# Mutations in a nanobody designed against a DUF1330 domain-containing protein

The target is a DUF1330 domain-containing protein from Gammaproteobacteria. The site is a largely helical surface with a few loop residues, and the binder is a nanobody (VHH). All complexes described here are computer models, and the effects on binding are predicted from them rather than measured.

Target sequence: MIFKTVVATLFTLSGLAPALAATPAYYIAEFQATDLDAIKPYSAQVESTFRPFGGRFIVRGGEPDVKEGFGAQGRLVVIKFESLKNAQDWYSSVAYQKIIPIRHRAGNSRTYIVEGLPELAPVTP

Starting nanobody: QVKLEESGGGLVQAGGSLRLSCAASGRTESIHWMGWFRQTPGKERELVAAIVIEIDNTHYADSVKGRFTISRDNAKSTVYLQMNSLKPEDTAVYYCAAYHLATYQEYWGPGTQVTVSS

Predicted starting complex, target first:
Amino acid sequence: MIFKTVVATLFTLSGLAPALAATPAYYIAEFQATDLDAIKPYSAQVESTFRPFGGRFIVRGGEPDVKEGFGAQGRLVVIKFESLKNAQDWYSSVAYQKIIPIRHRAGNSRTYIVEGLPELAPVTP
Amino acid sequence: QVKLEESGGGLVQAGGSLRLSCAASGRTESIHWMGWFRQTPGKERELVAAIVIEIDNTHYADSVKGRFTISRDNAKSTVYLQMNSLKPEDTAVYYCAAYHLATYQEYWGPGTQVTVSS
Repeated sequence: MIFKTVVATLFTLSGLAPALAATPAYYIAEFQATDLDAIKPYSAQVESTFRPFGGRFIVRGGEPDVKEGFGAQGRLVVIKFESLKNAQDWYSSVAYQKIIPIRHRAGNSRTYIVEGLPELAPVTP
Repeated sequence: QVKLEESGGGLVQAGGSLRLSCAASGRTESIHWMGWFRQTPGKERELVAAIVIEIDNTHYADSVKGRFTISRDNAKSTVYLQMNSLKPEDTAVYYCAAYHLATYQEYWGPGTQVTVSS
């Protein structure tokens, strides 16, 4: 009685980096201007400060449509980063820290960073 | 006043390598970050890699991690992008950019074409 050994060739995707689940992070700002002209230098510069950290706006000064409770305080900004580390490195960066006082003089804000859900990195089909 | 000039783009077969260079001239002493961005027609520019010069901190897009490396030469005010294991989807115009901390201005090079053939 002869048993044929089935050799399963394991295809490793050595030519494709496996897409690890990435956990994005979000900087969220609620901003109520007390001086609309005073915020303009901050608004003109802020994107340059997060650009090297891979940040991008996904909400840029949107006015919340409040459904329940008191809602957000003013207009909403959401900046998405590929990781919590990138968002934290941006926030503590010299370039961003230099412009924070402009925002403080121009209005009231509540700001926080939160991790989102894990995402698969884009891969070619 | 900062001027950026890219070089090293071109045509390469998939799996190949290219090295891009970006030379900065003018008032370079207050540059906070330099980086590489790419753009395909009909799409927005996207980060490829950046270096925050003061702390020598590097950041990469997820799509290029492990394949691309950014580095710099302080003596020449030059940043490099080593691109290995190139794919057809890396085909784009590659732009060098810098942010000047004293003037709060971004500077951009004219771009260099990278074309990866299958």

Residues are numbered sequentially along each chain, not by an antibody scheme. In the starting model, nanobody W33, F37 and E106 gather around target R51, while nanobody A50, V52 and H59 cover the adjoining target pair P52 and F53. Nanobody H32, Y99, L101 and Y104 meet a surface that includes target Q45, V94, A95 and K98. Each mutant is made from, and compared with, the best design so far, called the template.

## N57T

N57T, in CDR2, leaves predicted affinity about the same. The asparagine only grazes target K85 and D89, and the threonine has no lasting contact, so there is probably little to lose here. Elsewhere, framework L47 of the nanobody comes to rest on target P52 and G54, without evident benefit. The starting design remains the template.

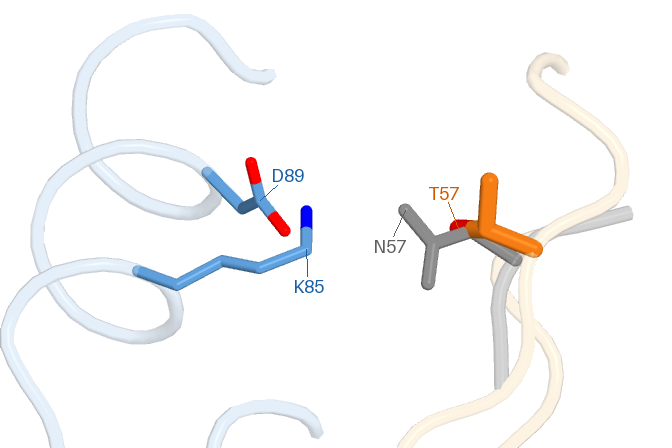
N57T near target K85 and D89, with the old side chain in gray, the new one in orange and target residues in blue. The close-ups each come from a single predicted structure, whose polar contacts are dashed; the description keeps to bonds found in a majority of the models.

## L101F/Y104W

The CDR3 double mutant L101F/Y104W is predicted to diminish binding sharply. In the template, L101 lies against target V94, A95 and K98, and Y104 against target Q45 and I99. The mutant cannot be placed reliably on the target, so its contacts are unknown. Both side chains grow, which may crowd the helical surface, but this mutant does not separate their effects. Neither mutation is kept.

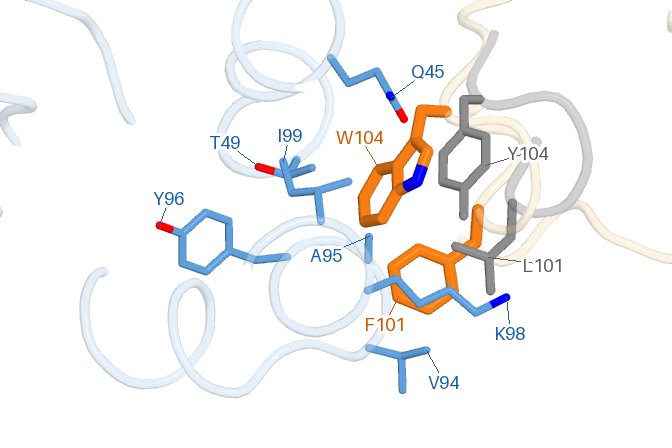
L101F/Y104W overlaid on the template's pose, with target Q45, V94, A95, K98 and I99 among the residues drawn.

## Y99A/L101V/Y104R

With Y99A/L101V/Y104R, all in CDR3, predicted affinity falls steeply. The ring of nanobody Y99, which rests on target S48 and A95, is removed, and the side chain at 101 is shortened. Position 104 gains a positive charge where tyrosine touches target Q45 and I99. No dependable bound model emerges. Lost packing and repulsion from target K98 are both plausible causes, and the template is unchanged.

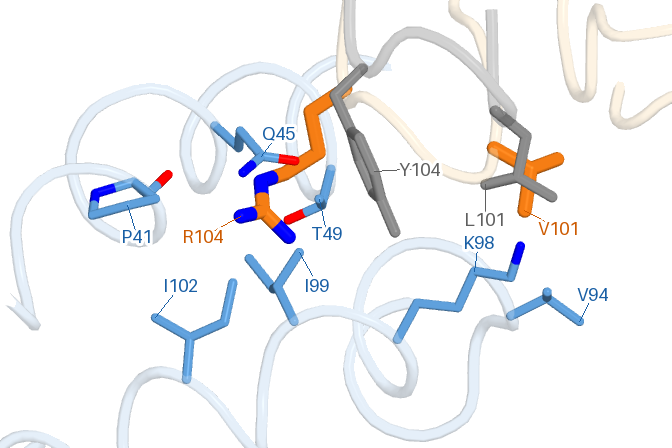
Y104R and L101V superimposed on the template's pose, near target Q45, V94, K98 and I99.

## W33I/Y99K

W33I/Y99K, spanning CDR1 and CDR3, is expected to hurt considerably. Nanobody W33 forms a hydrogen bond to the backbone of target S48 and spreads its ring over target R51 and P52. An isoleucine side chain has neither the donor nor the flat face, and lysine at 99 substitutes a flexible, charged chain for another ring. Either mutation could account for the lack of a convincing docked arrangement, and both are dropped.

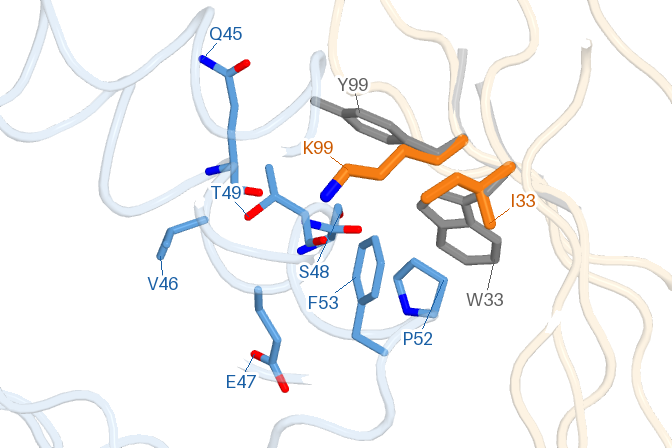
W33I/Y99K placed on the template's pose, with target residues including Q45, S48, P52 and F53.

## V52I

V52I, in CDR2, is predicted to boost binding. Valine touches target F53, whereas isoleucine, one carbon larger, also reaches target P52. The proline and phenylalanine rings offer a nonpolar surface, and fuller coverage of it is the likely benefit. Nanobody Y99 loses its contact with target A95, and nanobody L47 settles onto target P52 and G54, although that same shift brings no gain in N57T. The V52I mutant becomes the template.

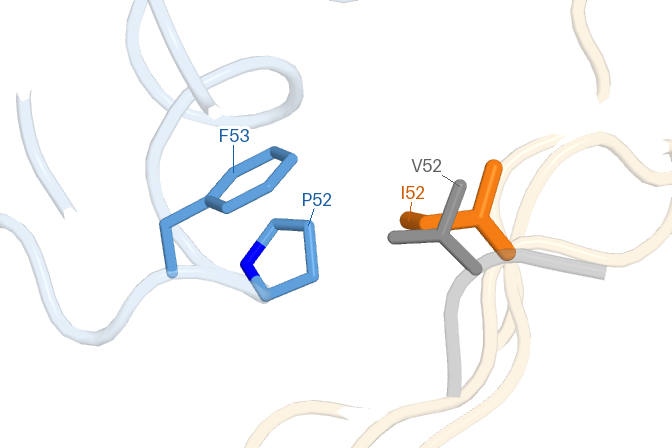
V52I beside target P52 and F53.

## Y104L

The predicted effect of Y104L, in CDR3, is negative. In the current template the tyrosine contacts target Q45 and K98, and leucine retains only Q45. The shorter side chain probably cannot span the distance to the lysine, whose hydrocarbon stem is a suitable partner for an aromatic ring. The template keeps its tyrosine.

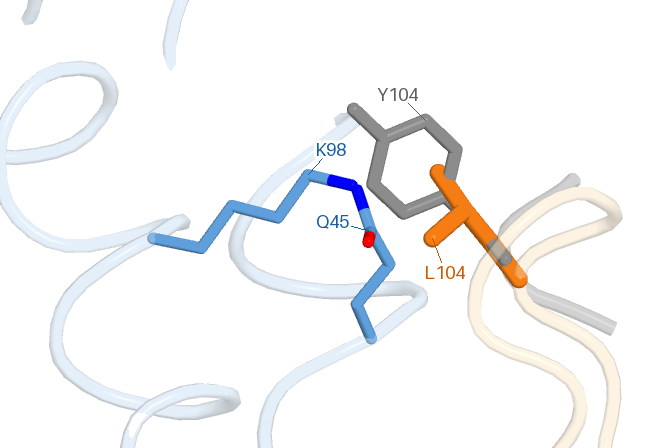
Y104L with target Q45 and K98.

## H32D

Predicted affinity falls a long way with H32D in CDR1. The histidine leans on target A95, while the aspartate mutant has no well-defined position on the target. A carboxylate is costly to remove from water, and the methyl group of alanine offers it no polar partner, which may explain the loss. H32 is retained.

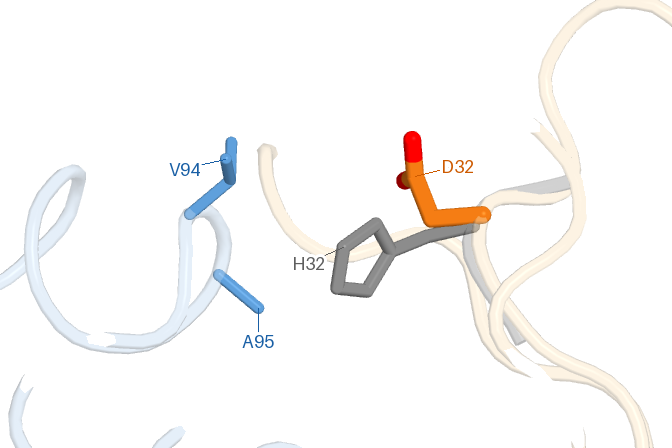
H32D overlaid on the template's pose, next to target V94 and A95.

## L101F/Y104L

L101F/Y104L, in CDR3, has a strongly negative predicted effect. The template's L101 sits against target A95 and K98, and its Y104 against target Q45 and K98. The mutant's placement is too uncertain to assign contacts. Because Y104L alone costs less on the same template, phenylalanine at 101 appears to add to the damage, perhaps because its rigid ring fits poorly against the helix. The pair is discarded.

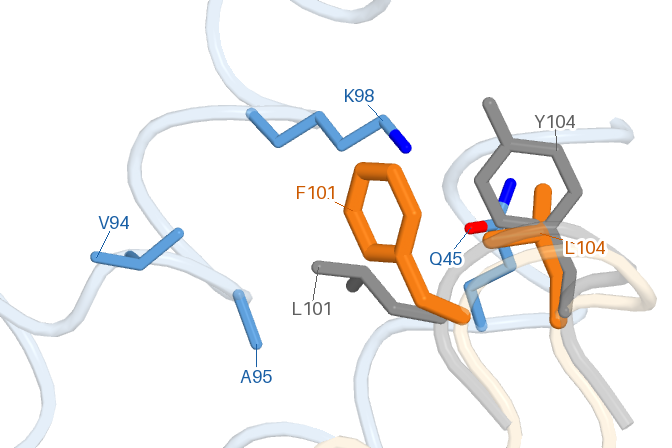
L101F/Y104L superimposed on the template's pose, with target Q45, V94, A95 and K98.

## W33Y

W33Y, in CDR1, is predicted to diminish binding greatly. Tryptophan combines a hydrogen bond to the target S48 backbone with packing on target R51 and P52, and no reliable complex is obtained with tyrosine. Tyrosine is also aromatic and can donate a hydrogen bond, but its ring is smaller and its donor lies in a different place. The site therefore seems to depend on the particular shape of the indole, and W33 stays.

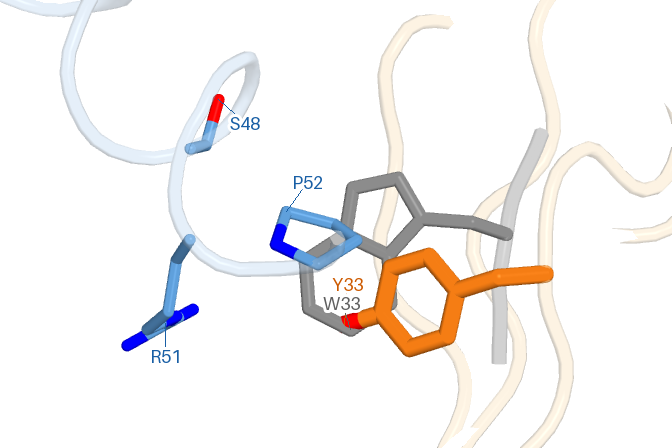
W33Y with target S48, R51 and P52.

## H32Y/I52T/H59N

H32Y/I52T/H59N, across CDR1 and CDR2, is expected to hurt badly. In the template, H32 touches target A95, I52 covers target P52 and F53, and H59 meets target F53 and D89. The mutant finds no settled orientation. Smaller polar residues at 52 and 59 may leave the nonpolar patch poorly covered, and tyrosine may be too large at 32, but the contributions cannot be told apart. None is carried forward.

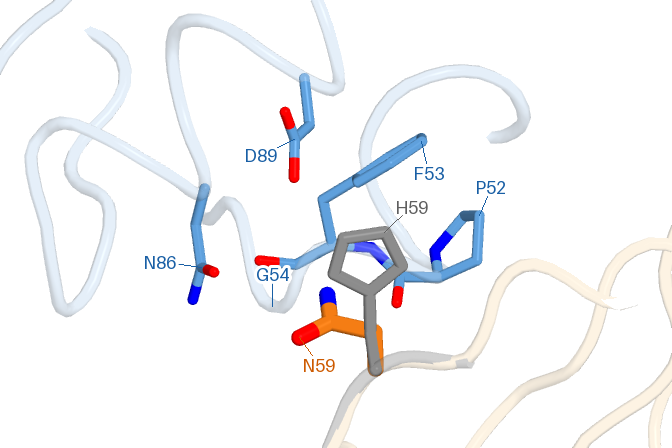
H59N placed on the template's pose, near target P52, F53, G54, N86 and D89.

## W33Y/Y99V/Y104I

For W33Y/Y99V/Y104I, in CDR1 and CDR3, predicted affinity falls heavily. Besides the tryptophan at target S48, R51 and P52, the nanobody gives up the Y99 ring on target S48 and the Y104 ring on target Q45 and K98. No trustworthy bound model results. W33Y alone already causes a large loss, so little can be learned about the other two mutations. The template stands.

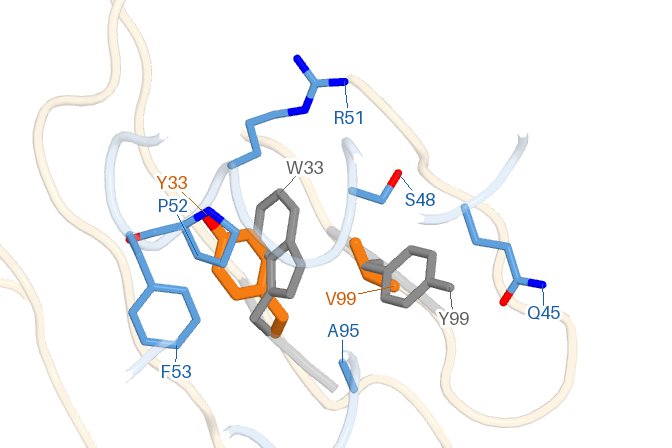
W33Y and Y99V overlaid on the template's pose, with target residues including Q45, S48, R51 and P52.

## W33R/E106A

The predicted effect of W33R/E106A, in CDR1 and CDR3, is large and negative. Nanobody E106 forms a salt bridge with target R51 and a hydrogen bond with target S48, both of which nanobody W33 also engages. Alanine can make neither polar interaction, and arginine at 33 would bring a like charge toward target R51. These are inferences from the template, since the mutant's binding mode is unresolved. Both mutations are set aside.

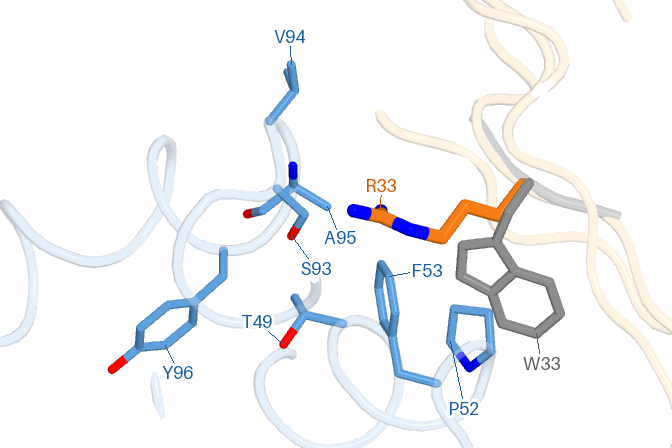
W33R superimposed on the template's pose, with target residues including P52, F53, V94 and A95.

## I55D/L101I/Y104L

I55D/L101I/Y104L, across CDR2 and CDR3, is expected to help. Position 55 has no stable contact with the target before or after mutation. Isoleucine at 101 preserves the contacts with target A95 and K98, while leucine at 104 again keeps target Q45 and loses K98.

Since Y104L alone is unfavorable, the gain presumably comes from I55D, L101I or the combination, but the contacts do not explain it. Isoleucine might fit the helix more closely, or aspartate might suit a position away from the target better than a hydrophobic residue does. All three mutations enter the template.

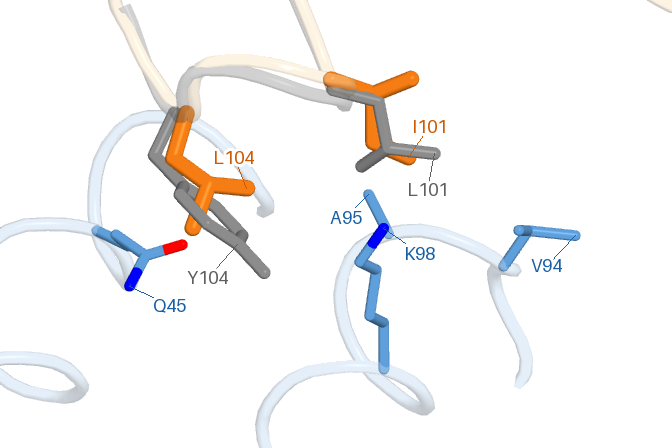
L101I and Y104L with target Q45, V94, A95 and K98.

## N57S/H100D

Predicted affinity rises with N57S/H100D, in CDR2 and CDR3. Neither position holds a persistent contact with the target in either form, so direct interactions do not account for the result. An effect on loop shape or overall charge is possible, and neither mutation can be credited alone. Both are added to the template.

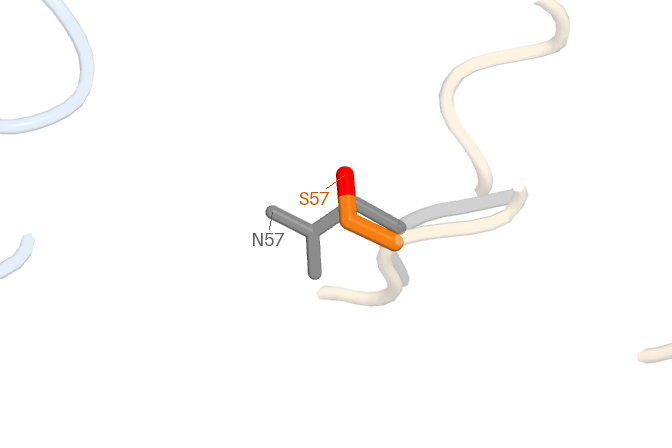
N57S, with no target residue near enough to be drawn.

## E106L

E106L, in CDR3, is predicted to diminish binding severely. The glutamate lies against target S48 and R51, hydrogen bonding to the serine and pairing its charge with the arginine. Leucine has similar bulk but can do neither, and the mutant cannot be positioned with confidence. This single mutation suggests that the polar interactions of the carboxylate are important to the interface. E106 is kept.

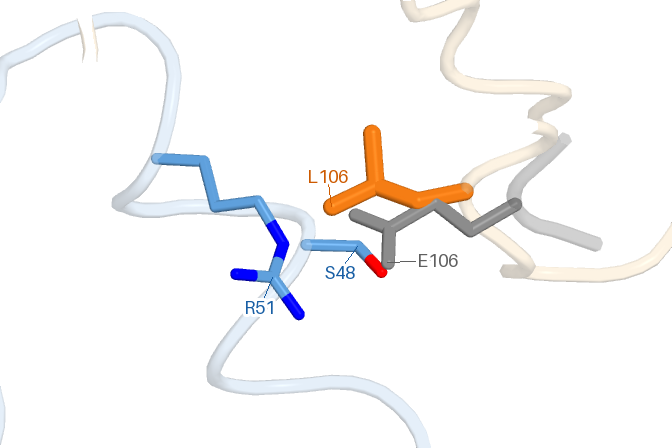
E106L overlaid on the template's pose, beside target S48 and R51.

## V52I/I55D/N57S/H100D/L101I/Y104L

The best design overall carries V52I/I55D/N57S/H100D/L101I/Y104L. Its predicted binding is far better than that of the starting nanobody, and its interface is modeled with moderate confidence.

Final nanobody: QVKLEESGGGLVQAGGSLRLSCAASGRTESIHWMGWFRQTPGKERELVAAIIIEDDSTHYADSVKGRFTISRDNAKSTVYLQMNSLKPEDTAVYYCAAYDIATLQEYWGPGTQVTVSS

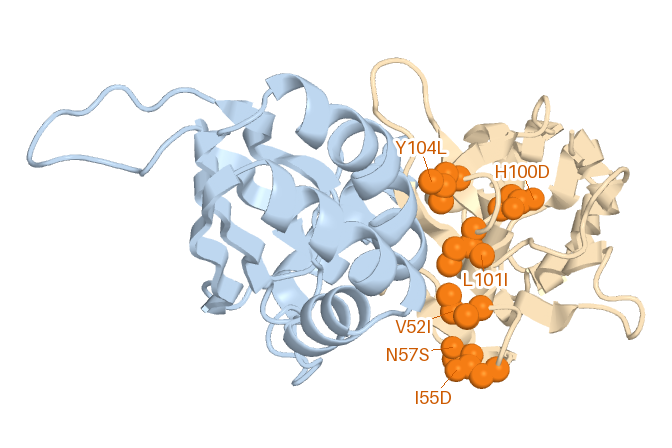
The whole final complex, with the target in pale blue, the nanobody in pale orange and side chains that differ from the start as orange spheres.

The predictions favor a binder anchored on target S48, R51 and P52. Tryptophan at nanobody position 33 supplies a broad ring and a hydrogen bond to the target backbone, and glutamate at 106 supplies the countercharge to target R51, which framework F37 and W108 also touch in the final model. The nonpolar patch at target P52 and F53 is better served by isoleucine than valine at 52, with nanobody L47, A50 and H59 alongside.

Along target V94, A95 and K98, the models favor histidine at nanobody position 32 and leucine or isoleucine at 101. Nanobody Y99 ends up resting on target S48 and hydrogen bonding to target Q45, although it is never mutated alone. Leucine at 104 is part of an improvement only together with I55D/L101I, and positions 55, 57 and 100 accept small polar or acidic residues without steady target contact. The predictions argue against replacing W33, even with tyrosine, removing the carboxylate at 106, placing aspartate at 32, or putting a bulky ring at 101.